Student: The target is 2'-5' RNA ligase from Azospira: MLQATDAFTLACRHDDFSDWHQGRRRYAVWAIAADTPALTAAVDSLKAQLAPWLLPGYRRQPHITVALGGFPAPARQRADDYSPACLAAQVAALERAAPQPFSLELGPCATFASAPYLAVGGDGPSLLQLRQALLDSHPERDDFPYTPHLTLGLYGDTYPLAPMQARLQGLAPEPGLALPVRHLDLMTYAADTIGGPLHTVARFDLQQRRLEAEAQALAGLFTQL

The starting minibinder is: MTRQERIDAFMEELRNLFQRLNFANPFAAVDFRAYRAKALRKYGLEFTPEIREMLREAGLLFS

Predicted starting complex, target first:
């Protein structure tokens, strides 16, 4: 049953990825924290059931990436650096877009080549509004599809993909899990540790249309050398 | 398999992978290049200028 679809998962690894980060210590993304107690419990249960196929040591908290930021720096020297001017332009675009709080639904389970995930449903238009505002001044490659998702882990080996898809279909949560969205977070992680924890350094409050951050933490993000 | 048949199978495999990549992952290009190297070995192919150009034309070449 695998002849025409003899695809496999990717064997992920805890790699430095030095070709990507080129010595820059932290990476920033815009994401929605998916941290309600019900959702946390459901995600933990799914991770436990998938653990035999997943790379151990994945420590990222549940989240939905909305747009990439880049490597924080005081000024943009490389195309993928993320400066205070980049942040200011994105925040201004979010304020102009005037998004409202909305709700998403998580599930069913699906898979990328590298990672099983919960698919994202519900208010897709509001999610895309946030993404478009972030991309206005900070574009991503336009030939790459955006698939909103909540990652459950990274595959630890190569497995036949079709049996994995069937396994995931048997795990789908019922009913889909609600995620109220009131904030859009600027999060960072250590660039040399792809499965390492996320740290929220600022939050855009959708109701108040305002970035909330401790000034020292935000300033420190861009001046770390 | 003939060399051309191996090339066709290699290209089809990469096209199928591209549709399943997570491009919100900022190092997806690194992962794709590693998979490409493995697939070249699987099909007994070298990363020649011919194959590089075929990948470029197909939108599957990541620099």
């Amino acid at each position: 049953m695998l002849q025409a679809t003899d695809a496999f998962t990717l064997a992920c690894r805890h790699d430095d990825f030095s070709d990507w980060h080129q010595g820059r210590r932290r990476y920033a993304v815009w994401a929605i924290a998916a941290d309600t107690p019900a959702l946390t419990a459901a995600v933990d249960s799914l991770k436990a059931q998938l653990a035999p196929w997943l790379l151990p040591g994945y420590r990222r908290q549940p989240h939905i990436t909305v747009a990439l930021g880049g490597f924080p720096a005081p000024a943009r020297q490389r195309a993928d650096d993320y400066s205070p001017a980049c942040l200011a332009a994105q925040v201004a675009a979010l304020e102009r877009a005037a998004p409202q709080p909305f709700s998403l639904e998580l599930g069913p389970c699906a898979t990328f080549a590298s990672a099983p995930y919960l698919a994202v449903g519900g208010d897709g238009p509001s999610l895309l509004q946030l993404r478009q505002a972030l991309l206005d001044s900070h574009p991503e490659r336009d030939d790459f599809p955006y698939t909103p998702h909540l990652t459950l882990g990274l595959y630890g080996d190569t497995y036949p993909l079709a049996p994995m898809q069937a396994r995931l279909q048997g795990l789908a949560p019922e009913p889909g899990l609600a995620l109220p969205v009131r904030h859009l977070d600027l999060m960072t992680y250590a660039a040399d540790t792809i499965g390492g924890p996320l740290h929220t350094v600022a939050r855009f409050d959708l109701q108040q249309r305002r970035l909330e951050a401790e000034a020292q933490a935000l300033a420190g993000l861009f001046t770390q050398l | 398999m003939t060399r051309q048949e191996r090339i066709d199978a290699f290209m089809e495999e990469l096209r199928n992978l591209f549709q399943r990549l997570n491009f919100a992952n900022p190092f997806a290009a690194v992962d794709f290049r590693a998979y490409r190297a493995k697939a070249l070995r699987k099909y007994g192919l070298e990363f020649t200028p011919e194959i590089r150009e075929m990948l470029r034309e197909a939108g599957l070449l990541f620099s």

All structures and binding changes discussed here are computed predictions, not laboratory measurements.

What does F18K/A34R do in the first round?

Tutor: Binder Phe18, in the first helix, rests against target Phe144, while Ala34, in the second, has no steady partner. The pair ranks higher and becomes the parent sequence. Lys18 touches target Pro145, and Arg34 sits near the like charge of target Arg13. The binder shifts, bringing its Phe23 against target Thr65, Leu68 and Glu140. That reseating may be the benefit, but neither mutation can be credited alone.

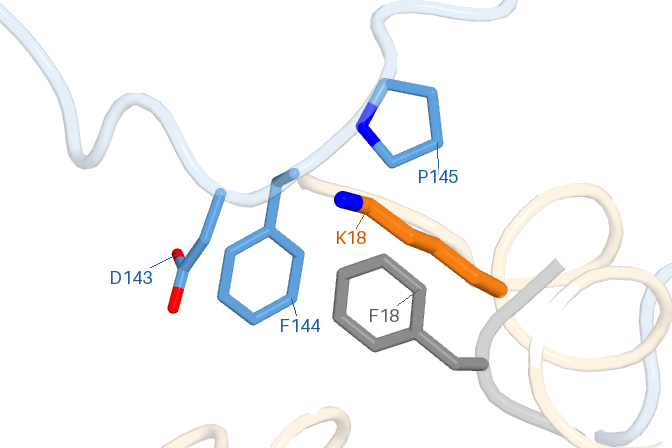
F18K beside target Asp143, Phe144 and Pro145, with the old side chain gray, the new one orange and target residues blue. Dashes in these pictures mark polar contacts in a single prediction; the text follows the consensus of the predictions, so the two can differ.

Student: What about F23N, in the loop between the helices?

Tutor: Binder Phe23 nestles among target Thr65, Leu68, Glu140, Tyr146 and His149. The variant ranks far lower, and the model cannot place it reliably. A small, polar amide probably cannot replace the surface that the ring buries.

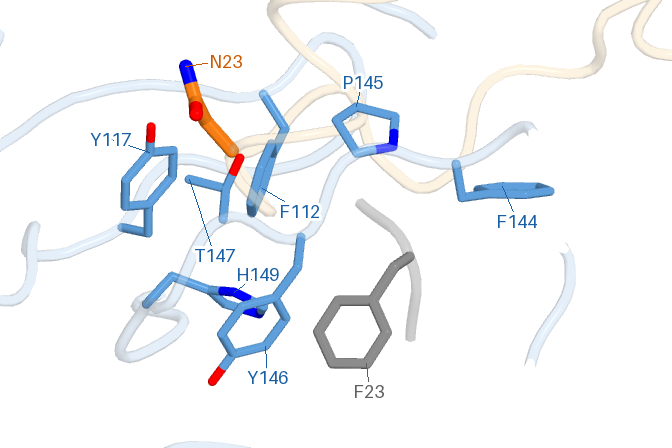
F23N laid onto the parent's pose, near target Phe144, Tyr146 and His149.

Student: And K18L?

Tutor: Binder Lys18 lies against target Pro145. Leucine is predicted to impair binding, so lysine stays. With no trustworthy pose the reason is uncertain, but a purely hydrophobic side chain may be a poor neighbor for target Asp143.

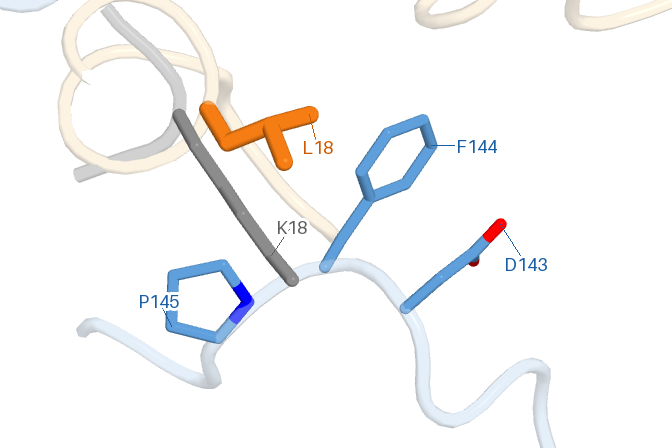
K18L with target Asp143, Phe144 and Pro145.

Student: How does D31W fare?

Tutor: Asp31, in the binder's second helix, contacts target Leu10. The ranking hardly moves, and the parent sequence is kept. Tryptophan reaches target Leu10, Cys12, Phe17, Ser114 and Ile194, but the binder shifts and its Phe23 leaves target Thr65 and Leu68. Gains in one place may cancel losses in another.

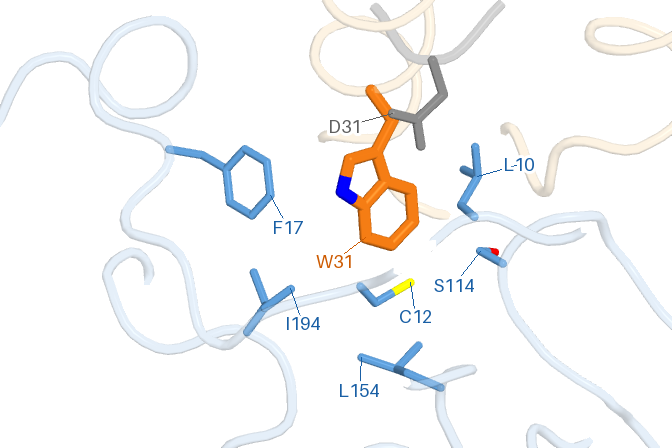
D31W among target Leu10, Cys12, Phe17, Ser114 and Ile194.

Student: What happens with E13D/P26I?

Tutor: Glu13, in the binder's first helix, grazes target Thr5, and loop residue Pro26 leans on target Trp20. This pair is expected to hurt binding. Asp13 has no steady contact and Ile26 keeps the tryptophan, while binder Arg20 loses target Phe112 and binder Phe23 loses target Glu140. Proline's rigidity may help shape the loop, though the two effects cannot be separated.

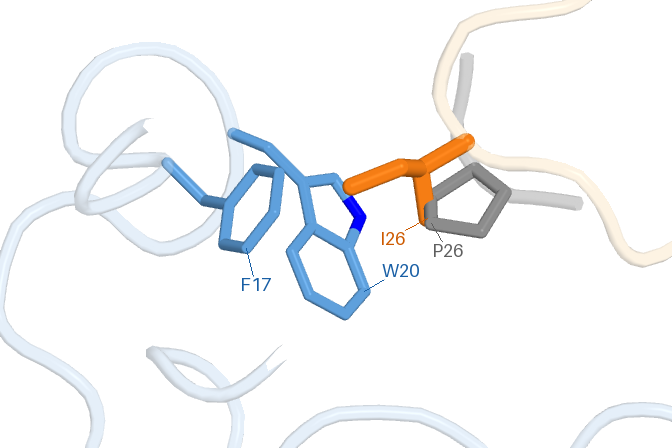
P26I beside target Phe17 and Trp20.

Student: And the round with A9E/L21W?

Tutor: Ala9, in the binder's first helix, has no regular partner, and loop residue Leu21 only brushes target Phe112 and Pro145. Predicted binding is about unchanged, so neither mutation is kept. Glu9 stays unengaged, Trp21 meets target Leu10, Ala113 and Phe144, and binder Lys18 gains a salt bridge to target Asp143. Binder Asp31 loses target Leu10, but the contacts do not clearly explain the tie.

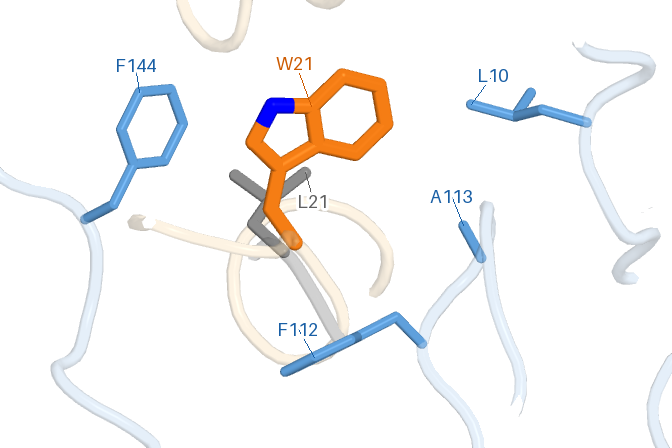
L21W with target Leu10, Phe112, Ala113 and Phe144.

Student: What does N22F do?

Tutor: Asn22, in the binder's loop, sits against target Phe112 and hydrogen-bonds to target His149. By the model, the variant is far less likely to bind, and no dependable pose emerges. Phenylalanine cannot make that hydrogen bond and may also crowd the site.

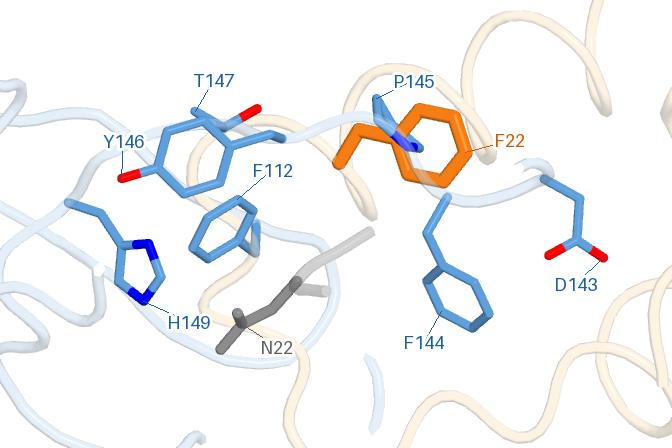
N22F overlaid on the parent's pose, near target Phe112, Tyr146 and His149.

Student: And N22I at the same position?

Tutor: It replaces the same amide beside target Phe112 and His149. It too ranks far lower, without a reliable placement. Since a smaller hydrophobic residue also fares badly, asparagine's polar group and shape probably matter more than size alone.

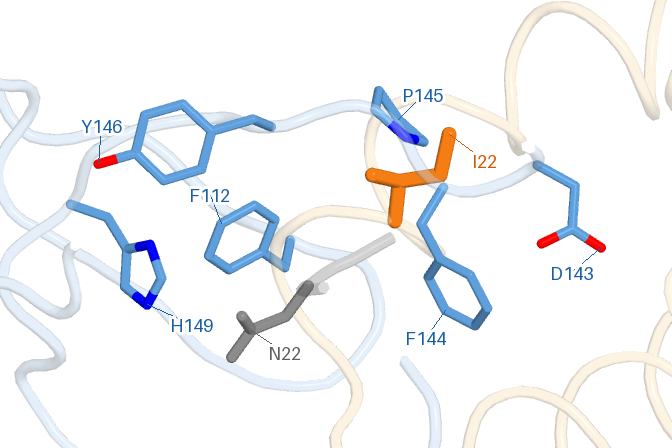
N22I laid onto the parent's pose, near target Phe112 and His149.

Student: What about R20W/F23Y?

Tutor: Arg20, in the binder's first helix, touches target Phe112 and Leu161 and shares a backbone hydrogen bond with target Ala113. Binder Phe23 occupies its site by target Thr65 and His149. The pair ranks lower. The new tryptophan keeps the backbone bond and spreads onto target Ala7, Thr111 and Gln165, but Tyr23 moves to target Phe144 and Pro145. Its hydroxyl may fit the original site poorly, although either mutation could be responsible.

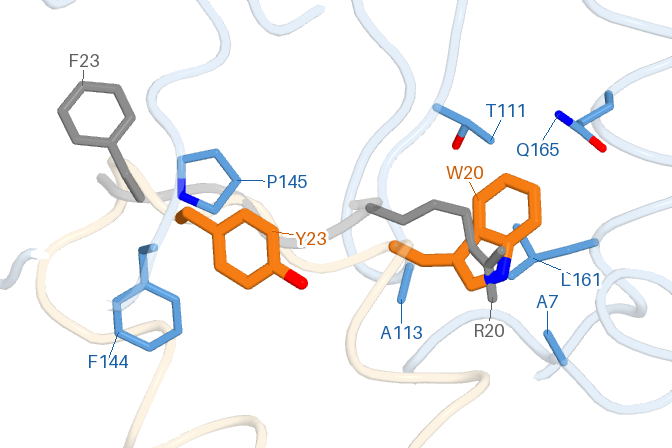
R20W/F23Y with target Thr111, Ala113, Phe144, Pro145 and Leu161.

Student: How does K18Y compare?

Tutor: Binder Lys18 still rests on target Pro145. Tyrosine ranks about level and is not carried forward. It only skims target Asp143 and Pro145, and the pose shifts, with binder Phe23 losing target Thr65, Leu68 and Glu140 as binder Pro26 gains target Tyr27 and Leu68. Unlike leucine, tyrosine and lysine have polar tips, which may suit this spot.

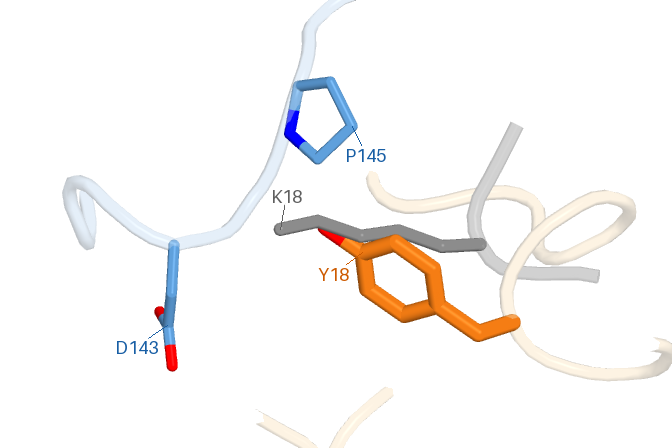
K18Y beside target Asp143 and Pro145.

Student: What comes of N22Q/F23L?

Tutor: Binder Asn22 bonds to target His149, which the neighboring Phe23 ring also touches. Together the mutations are predicted to diminish binding sharply, leaving no credible pose. Glutamine keeps the amide but adds length, and leucine stays hydrophobic but lacks the ring. The loop may need exact geometry, though this round isolates neither change.

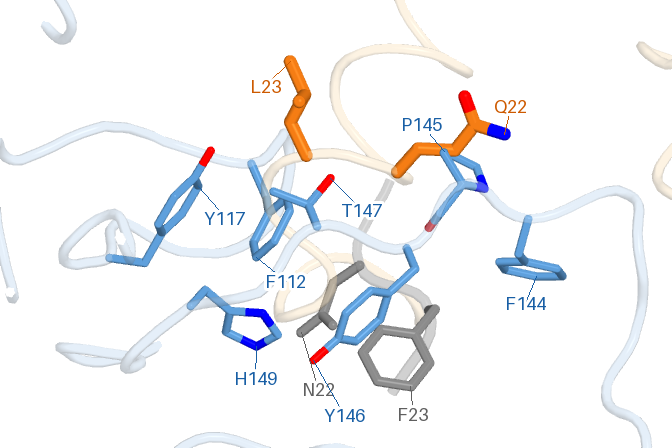
N22Q/F23L superimposed on the parent's pose, near target Phe112, Tyr146 and His149.

Student: And S63D, at the binder's C-terminus?

Tutor: Ser63 makes only glancing contact with target Arg141. Aspartate is predicted to improve binding and joins the parent sequence. It remains just as marginally in touch, while binder Lys18 gains a salt bridge and hydrogen bond to target Asp143 and contact with Phe144. Attraction to the arginine is plausible, but the cause is unclear, since those lysine contacts also appeared with A9E/L21W without a net gain.

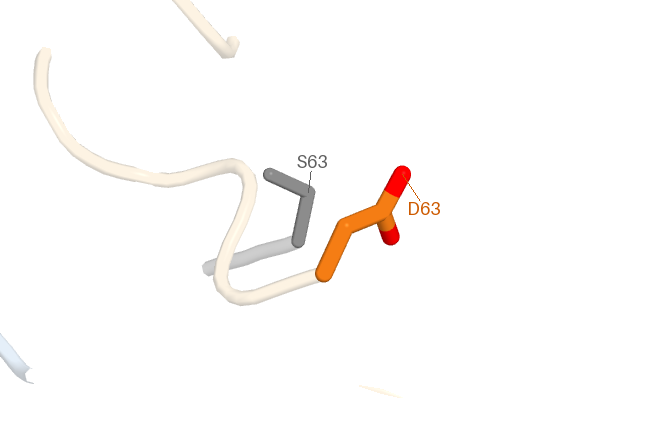
S63D, with no target residue close enough to draw.

Student: What does A24I/R34D do?

Tutor: Ala24, in the binder's loop, sits against target Thr65, and binder Arg34 is near target Arg13. The variant ranks far lower and cannot be placed with confidence. Removing a like-charge pairing looks attractive, so perhaps the branched isoleucine does not fit, but the charge reversal could also be at fault.

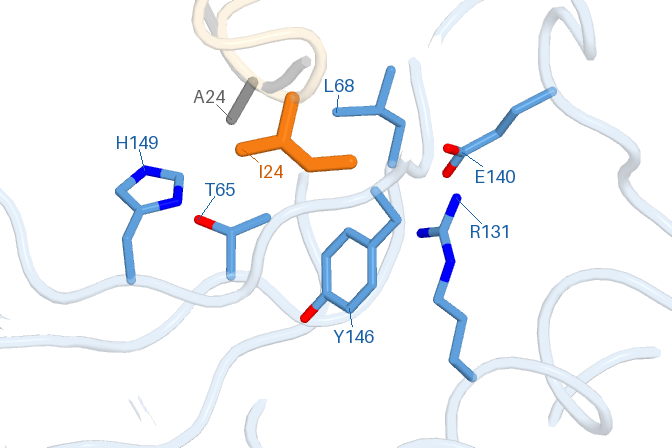
A24I among target Thr65, Leu68, Arg131 and His149.

Student: How about R20L/L21M?

Tutor: Binder Arg20 has its backbone bond to target Ala113 and touches Leu161, while binder Leu21 now contacts target Phe144. The pair is expected to help binding, and both mutations enter the parent sequence. Leu20 keeps those interactions and also presses against Ala113. Met21 spans target Leu10 and Phe144, and binder Phe32 reaches Phe144 too. Better hydrophobic packing is the likely reason, with each mutation's share unknown.

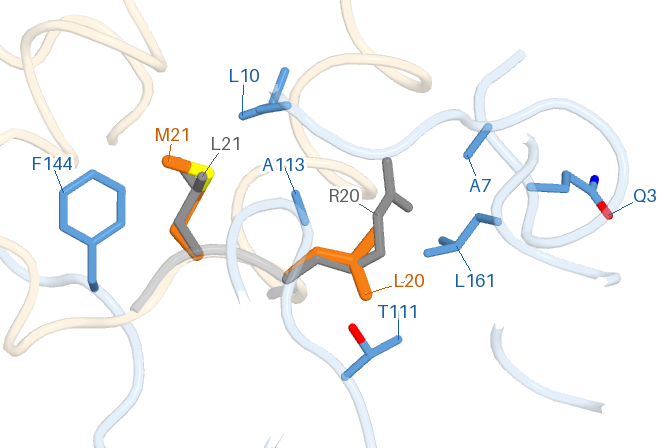
R20L/L21M with target Leu10, Ala113, Phe144 and Leu161.

Student: What happens with F27G?

Tutor: Phe27, in the binder's loop, lies against target Phe17 and Trp20. Glycine makes the design much less likely to bind, by the model. It scarcely reaches the tryptophan, and the binder shifts, losing the Lys18 salt bridge and Phe23's contacts with target Thr65 and His149. The ring probably both covers an aromatic patch and steadies the loop.

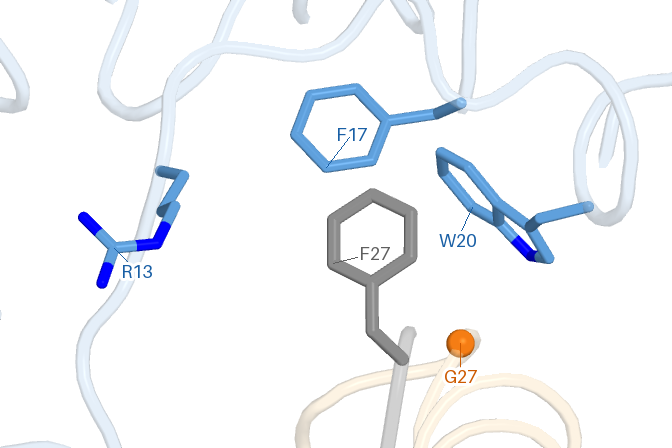
F27G beside target Arg13, Phe17 and Trp20.

Student: And P26R/F27P?

Tutor: Both binder residues touch target Trp20, and Phe27 also meets target Phe17. The pair is predicted to impair binding severely, and its placement is uncertain. Losing the ring could be enough, as F27G suggests, and moving the proline may distort the loop further.

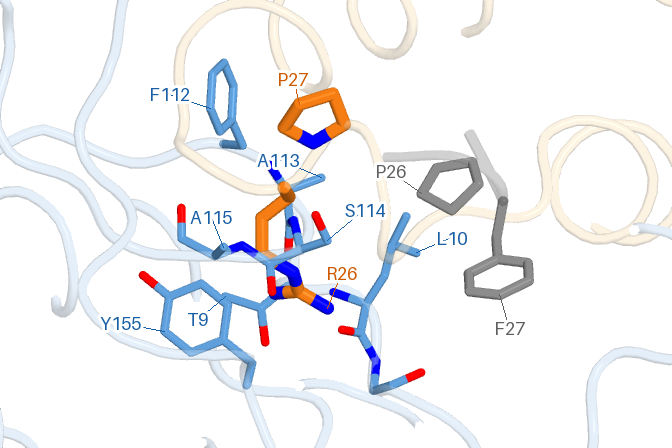
P26R/F27P laid onto the parent's pose, near target Leu10, Phe112 and Ser114.

Student: What does D31L do?

Tutor: In this parent sequence, binder Asp31 just brushes target Leu10 and Arg13. Leucine is predicted to boost binding and is kept. It settles against target Phe17. Binder Phe23 trades target Leu68 and Glu140 for Val66 and Arg131, and binder Pro26 gains target Tyr27. A medium-sized hydrophobic side chain may fit here more easily than tryptophan, which brought no gain in an earlier parent.

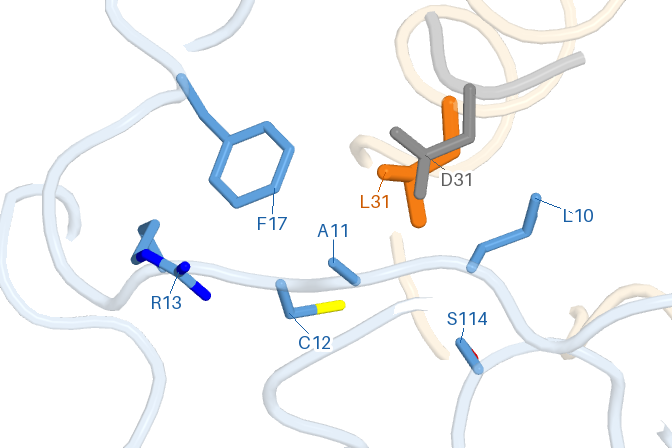
D31L among target Leu10, Arg13 and Phe17.

Student: Which design ranks highest overall?

Tutor: The one carrying F18K/R20L/L21M/D31L/A34R/S63D. It ranks far higher than the start and has a confidently predicted interface: MTRQERIDAFMEELRNLKQLMNFANPFAAVLFRRYRAKALRKYGLEFTPEIREMLREAGLLFD

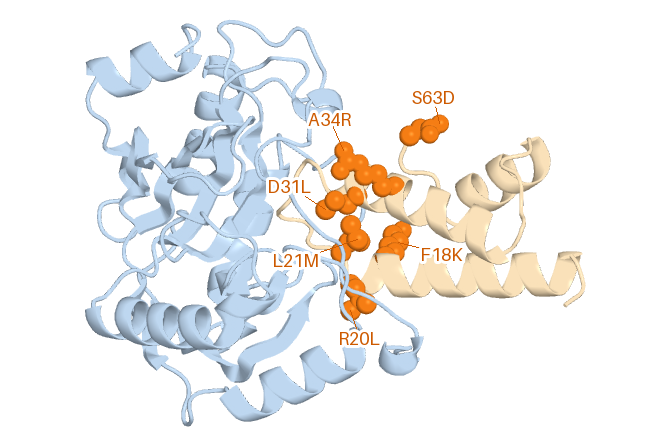
The final complex, with the target pale blue, the binder pale orange and side chains that differ from the start as orange spheres.

Student: So what does this target want from a binder?

Tutor: The predictions favor a precisely shaped binder loop. Asn22 supplies a short amide for target His149, Phe23 a plain aromatic ring beside target Thr65 and Tyr146, and Phe27 another ring against target Phe17 and Trp20. Small Ala24 and rigid Pro26 also look worth keeping, though they changed only in pairs.

Around that loop, the predictions favor medium-sized hydrophobic residues: binder Leu20 on target Ala113 and Leu161, with its backbone bond intact, Met21 between target Leu10 and Phe144, and Leu31 on target Phe17. Charges are complementary in the final model, where binder Lys18 pairs with target Asp143, Arg34 pairs with target Asp16, and Asp63 lies near target Arg141.

They argue against hydrophobic replacements for binder Asn22, removing the ring at 23 or 27, and leucine at 18. Nor do they reward bulk for its own sake: tryptophan at binder position 20, 21 or 31 touches more of the target, yet none of those variants ranks above its parent.